# AsnC-type transcription regulator from Halobacteria: testing a helical minibinder residue by residue

Target, the AsnC-type transcription regulator from Halobacteria: MNDVDDIDRAILKILADDPRMPYSEIARVLADKGHELSTEGVRKRVSKLLDRTSPFFLLEPEEHDWEIVRLAISVTDEPGAKDALLEEIAEMPFWLVCKGIGTYDIYAVATAVSNEDVDALVQHVREIDTVADIEFSIETSRDTTVDDYLTPRPPDEST

Starting minibinder: SREERFEMYASALRMMLEKNARRIREKAGAPEPERRELIERAVKNLRWALERMIELGDERNRRIAERAYDELGRARTLEEIERVVRRALREVSQ

Predicted structure:
């Protein structure tokens, strides 16, 4: 992601809006933006981007009855606790797991069918000895924008 | 529904088996205490899903999950864990 140039960013925005857009049409859209690439040039860039990305389709909240639970987990003060907890969380039914720096140490997201299942999952995590604290939320709405994801610019342009 | 919840945990059991088995295999060369801890953790995780399946299953599926739960309590190797869980998953799909 840090080496994503302006053309790659444009392609990602196009594909986020229409993942089936023909490469010849992508080339035309890019030309309108001042990026002159052949259809073959677009194909090569798309191929590399697909290798460098993790495609993931999220159903809109109104399209399912699932509960999306988001956990913010703090670890105990023991050395290595964060990495050990990350490994344990990765063995559980979370589809997103992040290690971070901040007010919490690990962020994890799962899908549950009911609030009772959310509670069961949270309690399972709470039983881990290295867990100091858990905060969670259940998603009630979601907005996503690829433009906001791709901005700010890569670090090599901010030097 | 109750059936959807049961199926969710059966899917979770299968996925958790894959995740835990991969980790145990990756650490096959590790010191014995570490390998033992990974086995114990896998059993704990898989029994968690089975507890939910016991609560949600019909009479037949509850018995299948209960047997797997009990057998996992005695499992000491990945091979034993895989045998118990895969059998349970086959039986509930019937």

All the structures and outcomes discussed here come from computation; none has been measured in an experiment.

## The first turns of helix 1

What happens if the binder's Y9 becomes R, in a variant that also carries E4R and K44A? Y9, on helix 1, hydrogen-bonds to the target's D117 and rests against it. E4, a turn earlier, only grazes V113 of the target, and K44 on helix 2 lightly meets H124 and E127.

The variant ranks far worse, so the starting design remains the best design so far. The model gives no reliable placement for the new side chains, so their contacts cannot be read. R and D117 carry opposite charges, so simple repulsion at position 9 doesn't explain the result, and the three mutations cannot be separated.

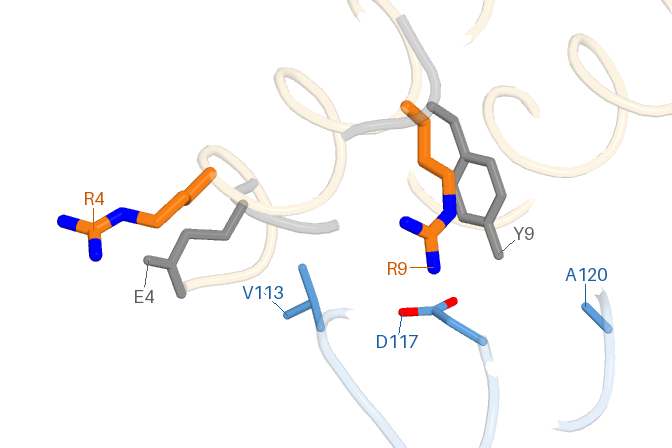
The mutations Y9R and E4R laid onto the earlier design's pose, with the old side chains in gray, the new ones in orange and the target's V113, D117 and A120 in blue. Throughout, dashed lines are the polar contacts of just the one model drawn; the description keeps to bonds found in a majority of the models.

Next, R5V alone. The binder's R5 sits beside V113, hydrogen-bonds to S114 and forms a salt bridge with D117, all on the target. Can V, which is smaller and nonpolar, take its place?

Predicted affinity falls sharply, and the best design so far keeps R5. V5 has no dependable modelled position. The likely reason is that V has no charge to pair with D117 and no polar group to offer S114.

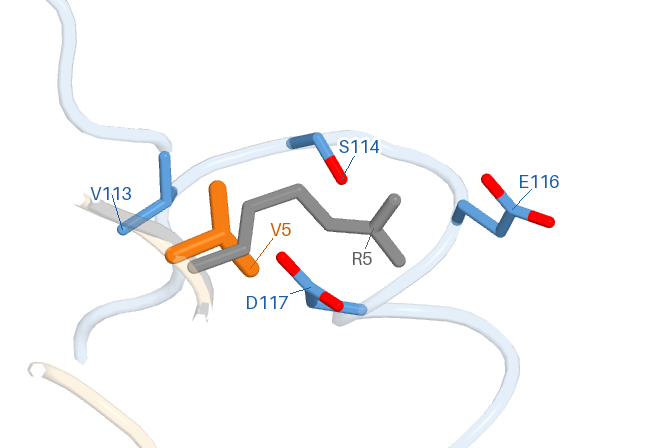
The mutation R5V laid onto the earlier design's pose, near the target's V113, S114, E116 and D117.

M8 lies one turn further along helix 1, against the target's A112, V113 and D117. Suppose it becomes R, while R23L and R52E are made too. R23 rests on the target's E87, and R52, on helix 2, just reaches A120. Does the exchange pay?

It is predicted to be strongly damaging, and none of the three mutations is kept. No trustworthy pose shows where the new residues go. R8 would put a charge beside nonpolar A112 and V113, while L23 and E52 both give up positive charge. Any of these could contribute, and this variant cannot say which does.

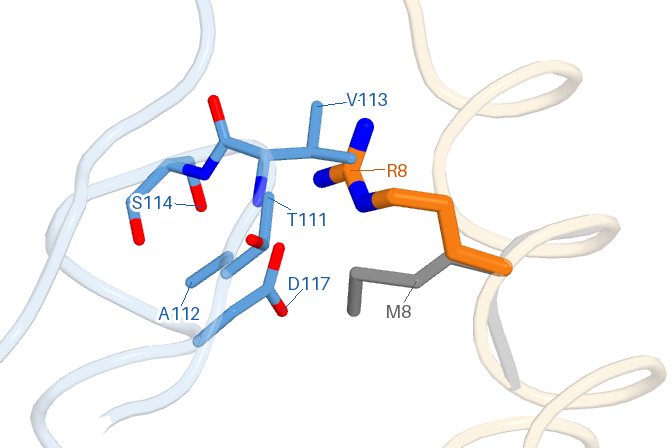
The mutation M8R laid onto the earlier design's pose, near the target's T111, A112, V113, S114 and D117.

## From P93 to the target's glutamates

M16, in the middle of helix 1, lies against the target's P93. What does M16K do there by itself?

The variant scores far below the best design so far, which stays unchanged. K16 cannot be placed with confidence. A plausible reason is that K swaps a nonpolar surface for a charged one where the target offers a nonpolar proline.

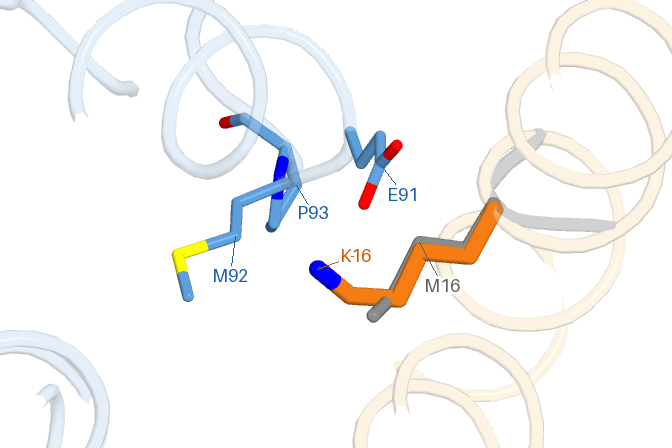
The mutation M16K laid onto the earlier design's pose, near the target's E91, M92 and P93.

Could a large aromatic residue replace R5? This variant combines R5W with K44D and R52Y. As before, R5 holds S114 and D117 and lies against V113, K44 lightly meets H124 and E127, and R52 touches little beyond A120.

Predicted affinity drops by a large margin, and the mutations are discarded. The new contacts are again unresolved. W5 could not restore the salt bridge to D117, which fits the R5V result, but K44D and R52Y may share the blame.

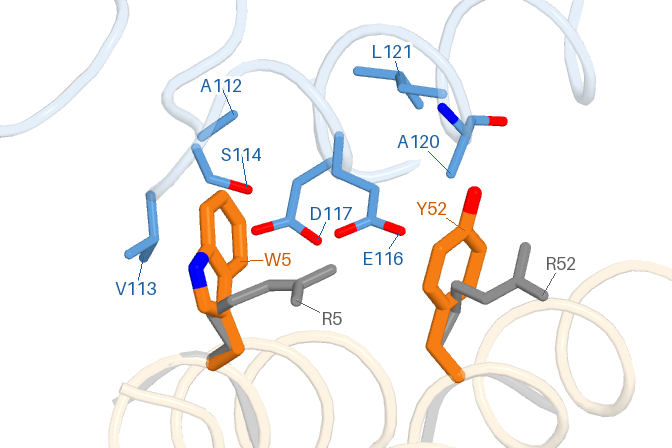
The mutations R5W and R52Y laid onto the earlier design's pose, near the target's A112, V113, S114, E116, D117, A120 and L121.

On helix 2, R41 lies against the target's E88 and forms a salt bridge with E91. What if its charge is reversed, with R41E as the only mutation?

The change is expected to reduce affinity greatly, and R41 stays. E41 has no dependable pose. The inference is simple: the positive partner for the target's glutamates is gone, and a negative charge stands in its place.

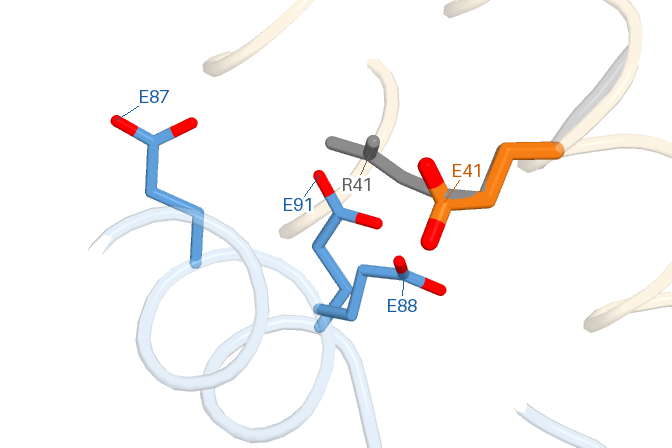
The mutation R41E laid onto the earlier design's pose, near the target's E87, E88 and E91.

## Around A120, V113 and P93

R52 makes only slight contact with the target's A120. Does it matter if R52V is made alone?

By prediction it matters a great deal: the variant ranks far worse and is not carried forward. V52 cannot be placed reliably, and so slight an original contact does not explain so large a drop.

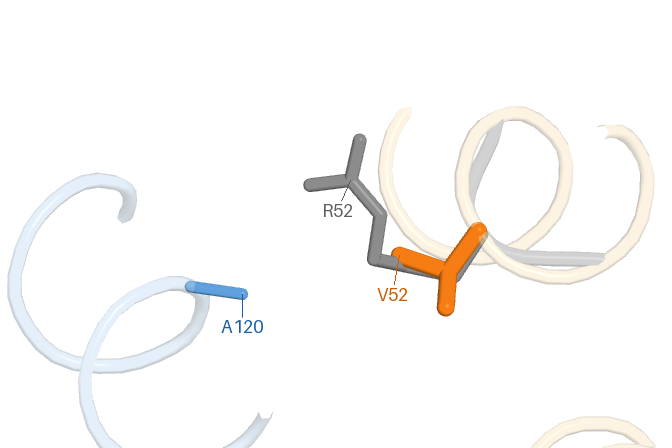
The mutation R52V laid onto the earlier design's pose, near the target's A120.

Back at position 8, M8L exchanges one nonpolar side chain for another of similar size. M8 meets the target's A112, V113 and D117. Will L do the same job?

Nearly so: the mutation is predicted to be tolerated, with a ranking about level with the best design so far, which nevertheless keeps M8. L8 still lies against V113 and D117, though no longer against A112. Similar size and polarity probably account for the small effect.

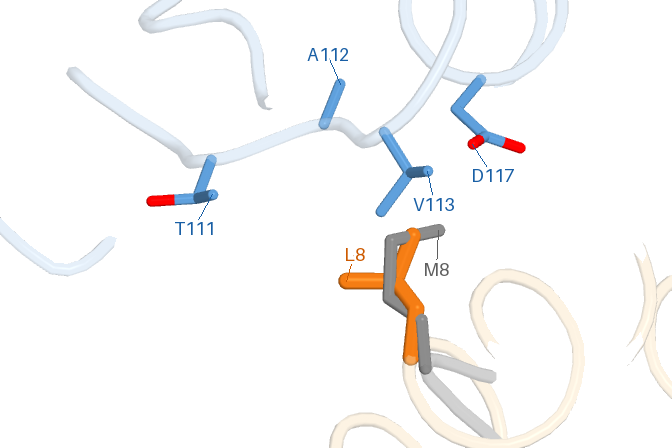
The mutation M8L, near the target's T111, A112, V113 and D117.

How does position 52 take a proline? R52P is the only mutation, and the residue it removes has just that light touch on A120.

The variant ranks far worse, and R52 remains. The model finds no reliable pose for P52. Proline commonly disrupts helices, but V, which does not share that constraint, fares just as badly, so the cause stays open.

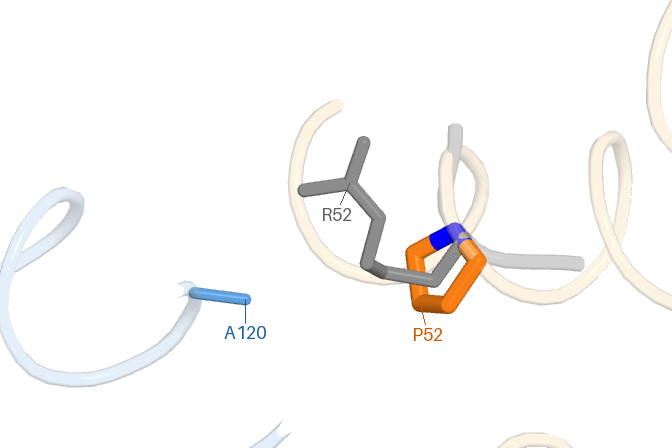
The mutation R52P laid onto the earlier design's pose, near the target's A120.

Now three mutations together: M16A, K19R and K44I. M16 rests on the target's P93; K19 lies along E91 and hydrogen-bonds to the backbone of M92; K44 lightly meets H124 and E127. Can the smaller A16 and the still-positive R19 hold this region?

This combination is predicted to be severely damaging and is dropped. None of the new side chains has a settled position. A16 offers P93 much less nonpolar surface than M16, which may contribute, but the other two mutations cannot be cleared.

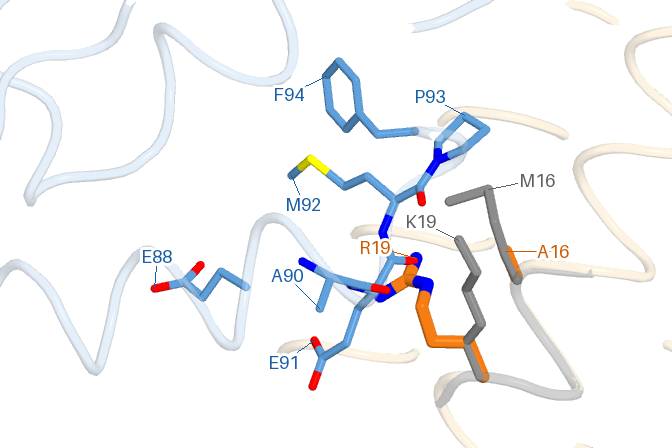
The mutations K19R and M16A laid onto the earlier design's pose, near the target's E88, A90, E91, M92, P93 and F94.

What about an aromatic residue at position 8? M8Y comes with E4R and N45V. M8 touches A112, V113 and D117, E4 grazes V113, and N45, on helix 2, hydrogen-bonds to H124; all these partners are the target's.

Predicted affinity falls steeply, and the best design so far is still the starting one. The new contacts can't be trusted. V45 cannot make a side-chain hydrogen bond to H124, which is one possible cost among three mutations.

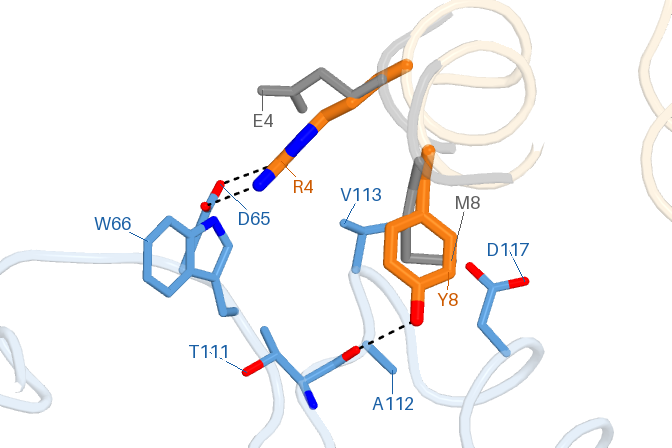
The mutations M8Y and E4R, near the target's D65, W66, T111, A112, V113 and D117.

## Helix 2 and the acidic stretch

L38, on helix 2, only brushes the target's E91. What does a positive charge do here, with L38K as the sole mutation?

The mutation is expected to enhance affinity. The variant becomes the best design so far, and K38 is carried forward. K38 forms a salt bridge with the target's E87, and N45 gains a hydrogen bond to E91. Opposite charges meeting where L had little to offer is the probable reason.

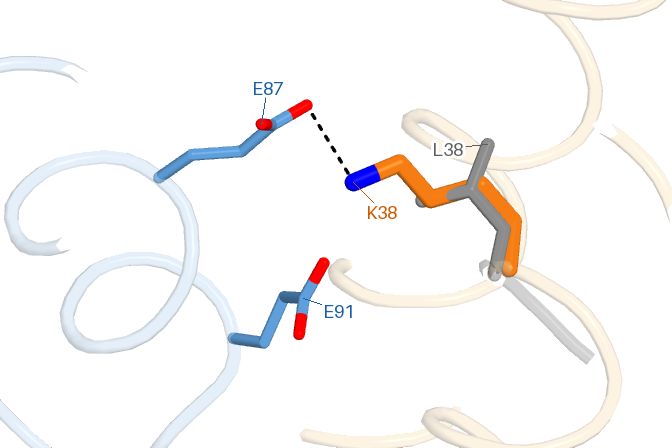
The mutation L38K, near the target's E87 and E91.

E80, on helix 4, has no lasting contact with the target. Starting from the design with K38, does E80D change anything?

The ranking hardly moves, and E80 is kept. D80 doesn't reach the target either. Elsewhere, a salt bridge between the binder's R41 and the target's E88 disappears from the model. D keeps the negative charge of E, and the site is away from the interface, so a small effect is unsurprising.

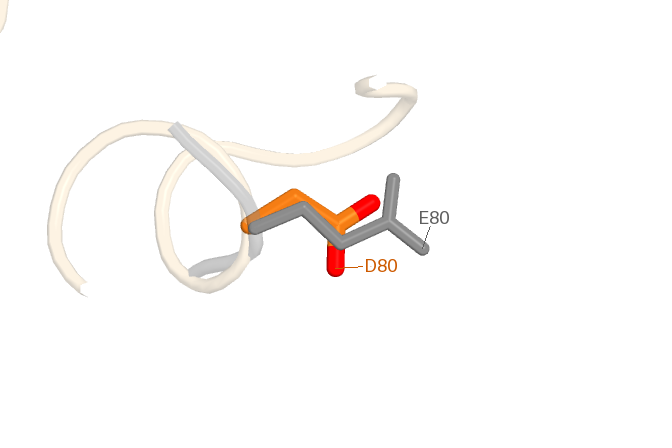
The mutation E80D, with no target residue close enough to be drawn.

K27 lies in a loop, also without lasting target contact. What if it loses its charge through K27Q?

Predicted affinity is essentially unchanged, and K27 stays. Q27 grazes the target's E87, while N45 no longer hydrogen-bonds to E91. An uncharged side chain probably gains little from so light a contact with a glutamate.

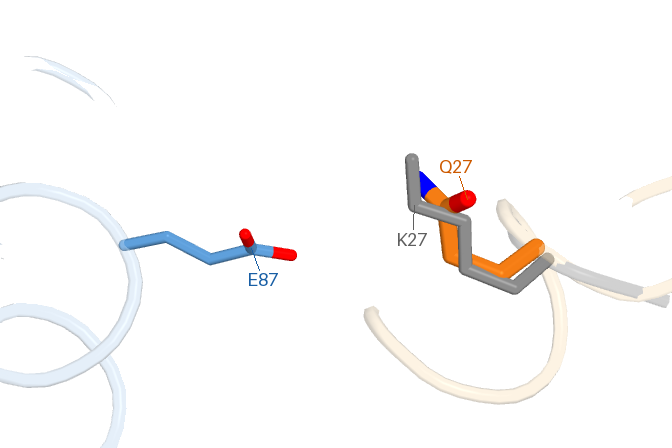
The mutation K27Q, near the target's E87.

R41 now both lies against the target's E88 and forms a salt bridge with it. Could the aromatic ring of Y serve instead, with R41Y made alone?

The variant scores far below the best design so far, so R41 is retained. Y41 has no dependable pose. Like E41 before it, Y41 lacks the positive charge that pairs with the target's glutamates, which is the likeliest common cause.

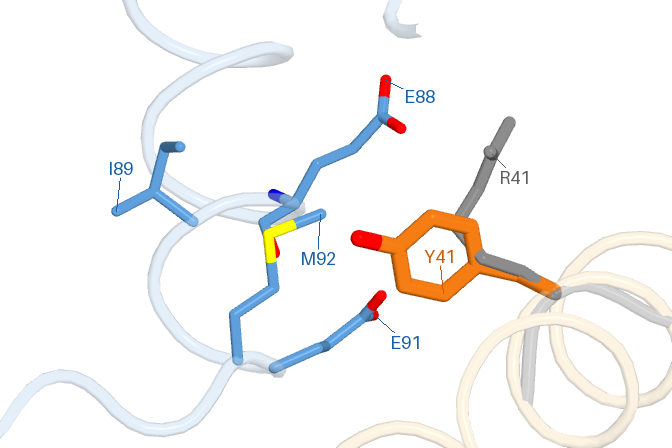
The mutation R41Y laid onto the earlier design's pose, near the target's E88, I89, E91 and M92.

## The V113 end of helix 1

The binder's E4 only grazes the target's V113. What follows from E4W, combined with R14E on helix 1 and A42L on helix 2, two positions that do not touch the target?

The variant ranks better, and W4, E14 and L42 all join K38 in the best design so far. W4 lies against the target's D65, W66 and V113, while E14 and L42 still make no target contact. K19 and R23 each gain a hydrogen bond to the backbone of A90, and R41's salt bridge to E88 gives way to one with E87. R23 no longer rests on E91, and N45 loses its hydrogen bond there. The large aromatic W4 plausibly helps by covering more of the target, but the gain belongs to three mutations together.

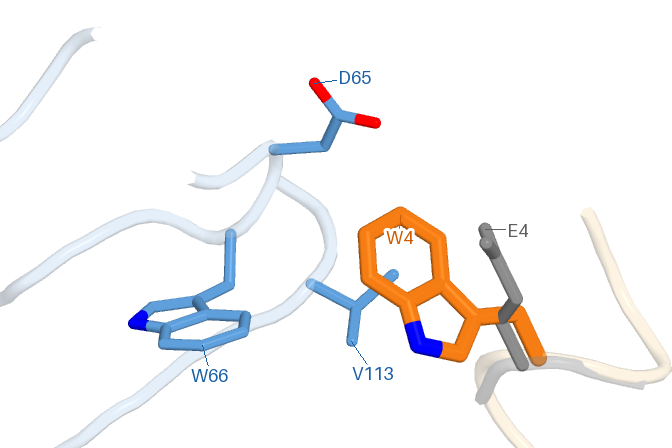
The mutation E4W, near the target's D65, W66 and V113.

## The complete design

The overall best is this last variant, with E4W, R14E, L38K and A42L relative to the start. It is predicted to rank far better than the starting design, and its modelled interface is confident.

Final design: SREWRFEMYASALEMMLEKNARRIREKAGAPEPERREKIERLVKNLRWALERMIELGDERNRRIAERAYDELGRARTLEEIERVVRRALREVSQ

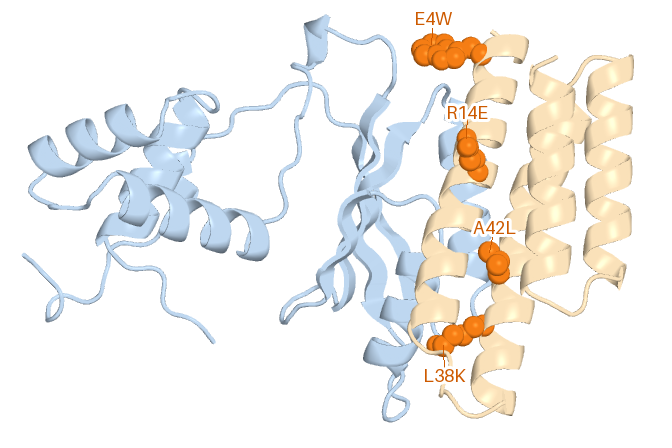
The whole final complex, with the target in pale blue, the binder in pale orange and the side chains that differ from the start as orange spheres.

## What this target wants from a binder

The predictions favor positive charge facing the target's glutamates. R41 is the clearest case, since E and Y each fail there alone, and K38 adds a salt bridge to E87. K19 and R23 also reach backbone in this region, though neither was tested alone.

At the other end of helix 1, the predictions favor R at position 5, beside S114 and D117: V fails alone, and W fails in company. Y9 also bonds to D117, but its only replacement came with other mutations.

Nonpolar side chains suit positions 8 and 16. M and L are about equal at 8, while R and Y appear there only in failed combinations. At 16, facing P93, K fails alone and the smaller A fails in company. A large aromatic at position 4 looks promising near W66 and V113, although its share of the gain is unproven.

On helix 2, W48 meets P93, A120, L121 and H124 but was never varied, and N45 bonds to H124. R52 is best left alone: V and P both fail there, for reasons the contacts do not show. Above all, the predictions advise against removing positive charge near the glutamates or D117, and against placing a charge at P93.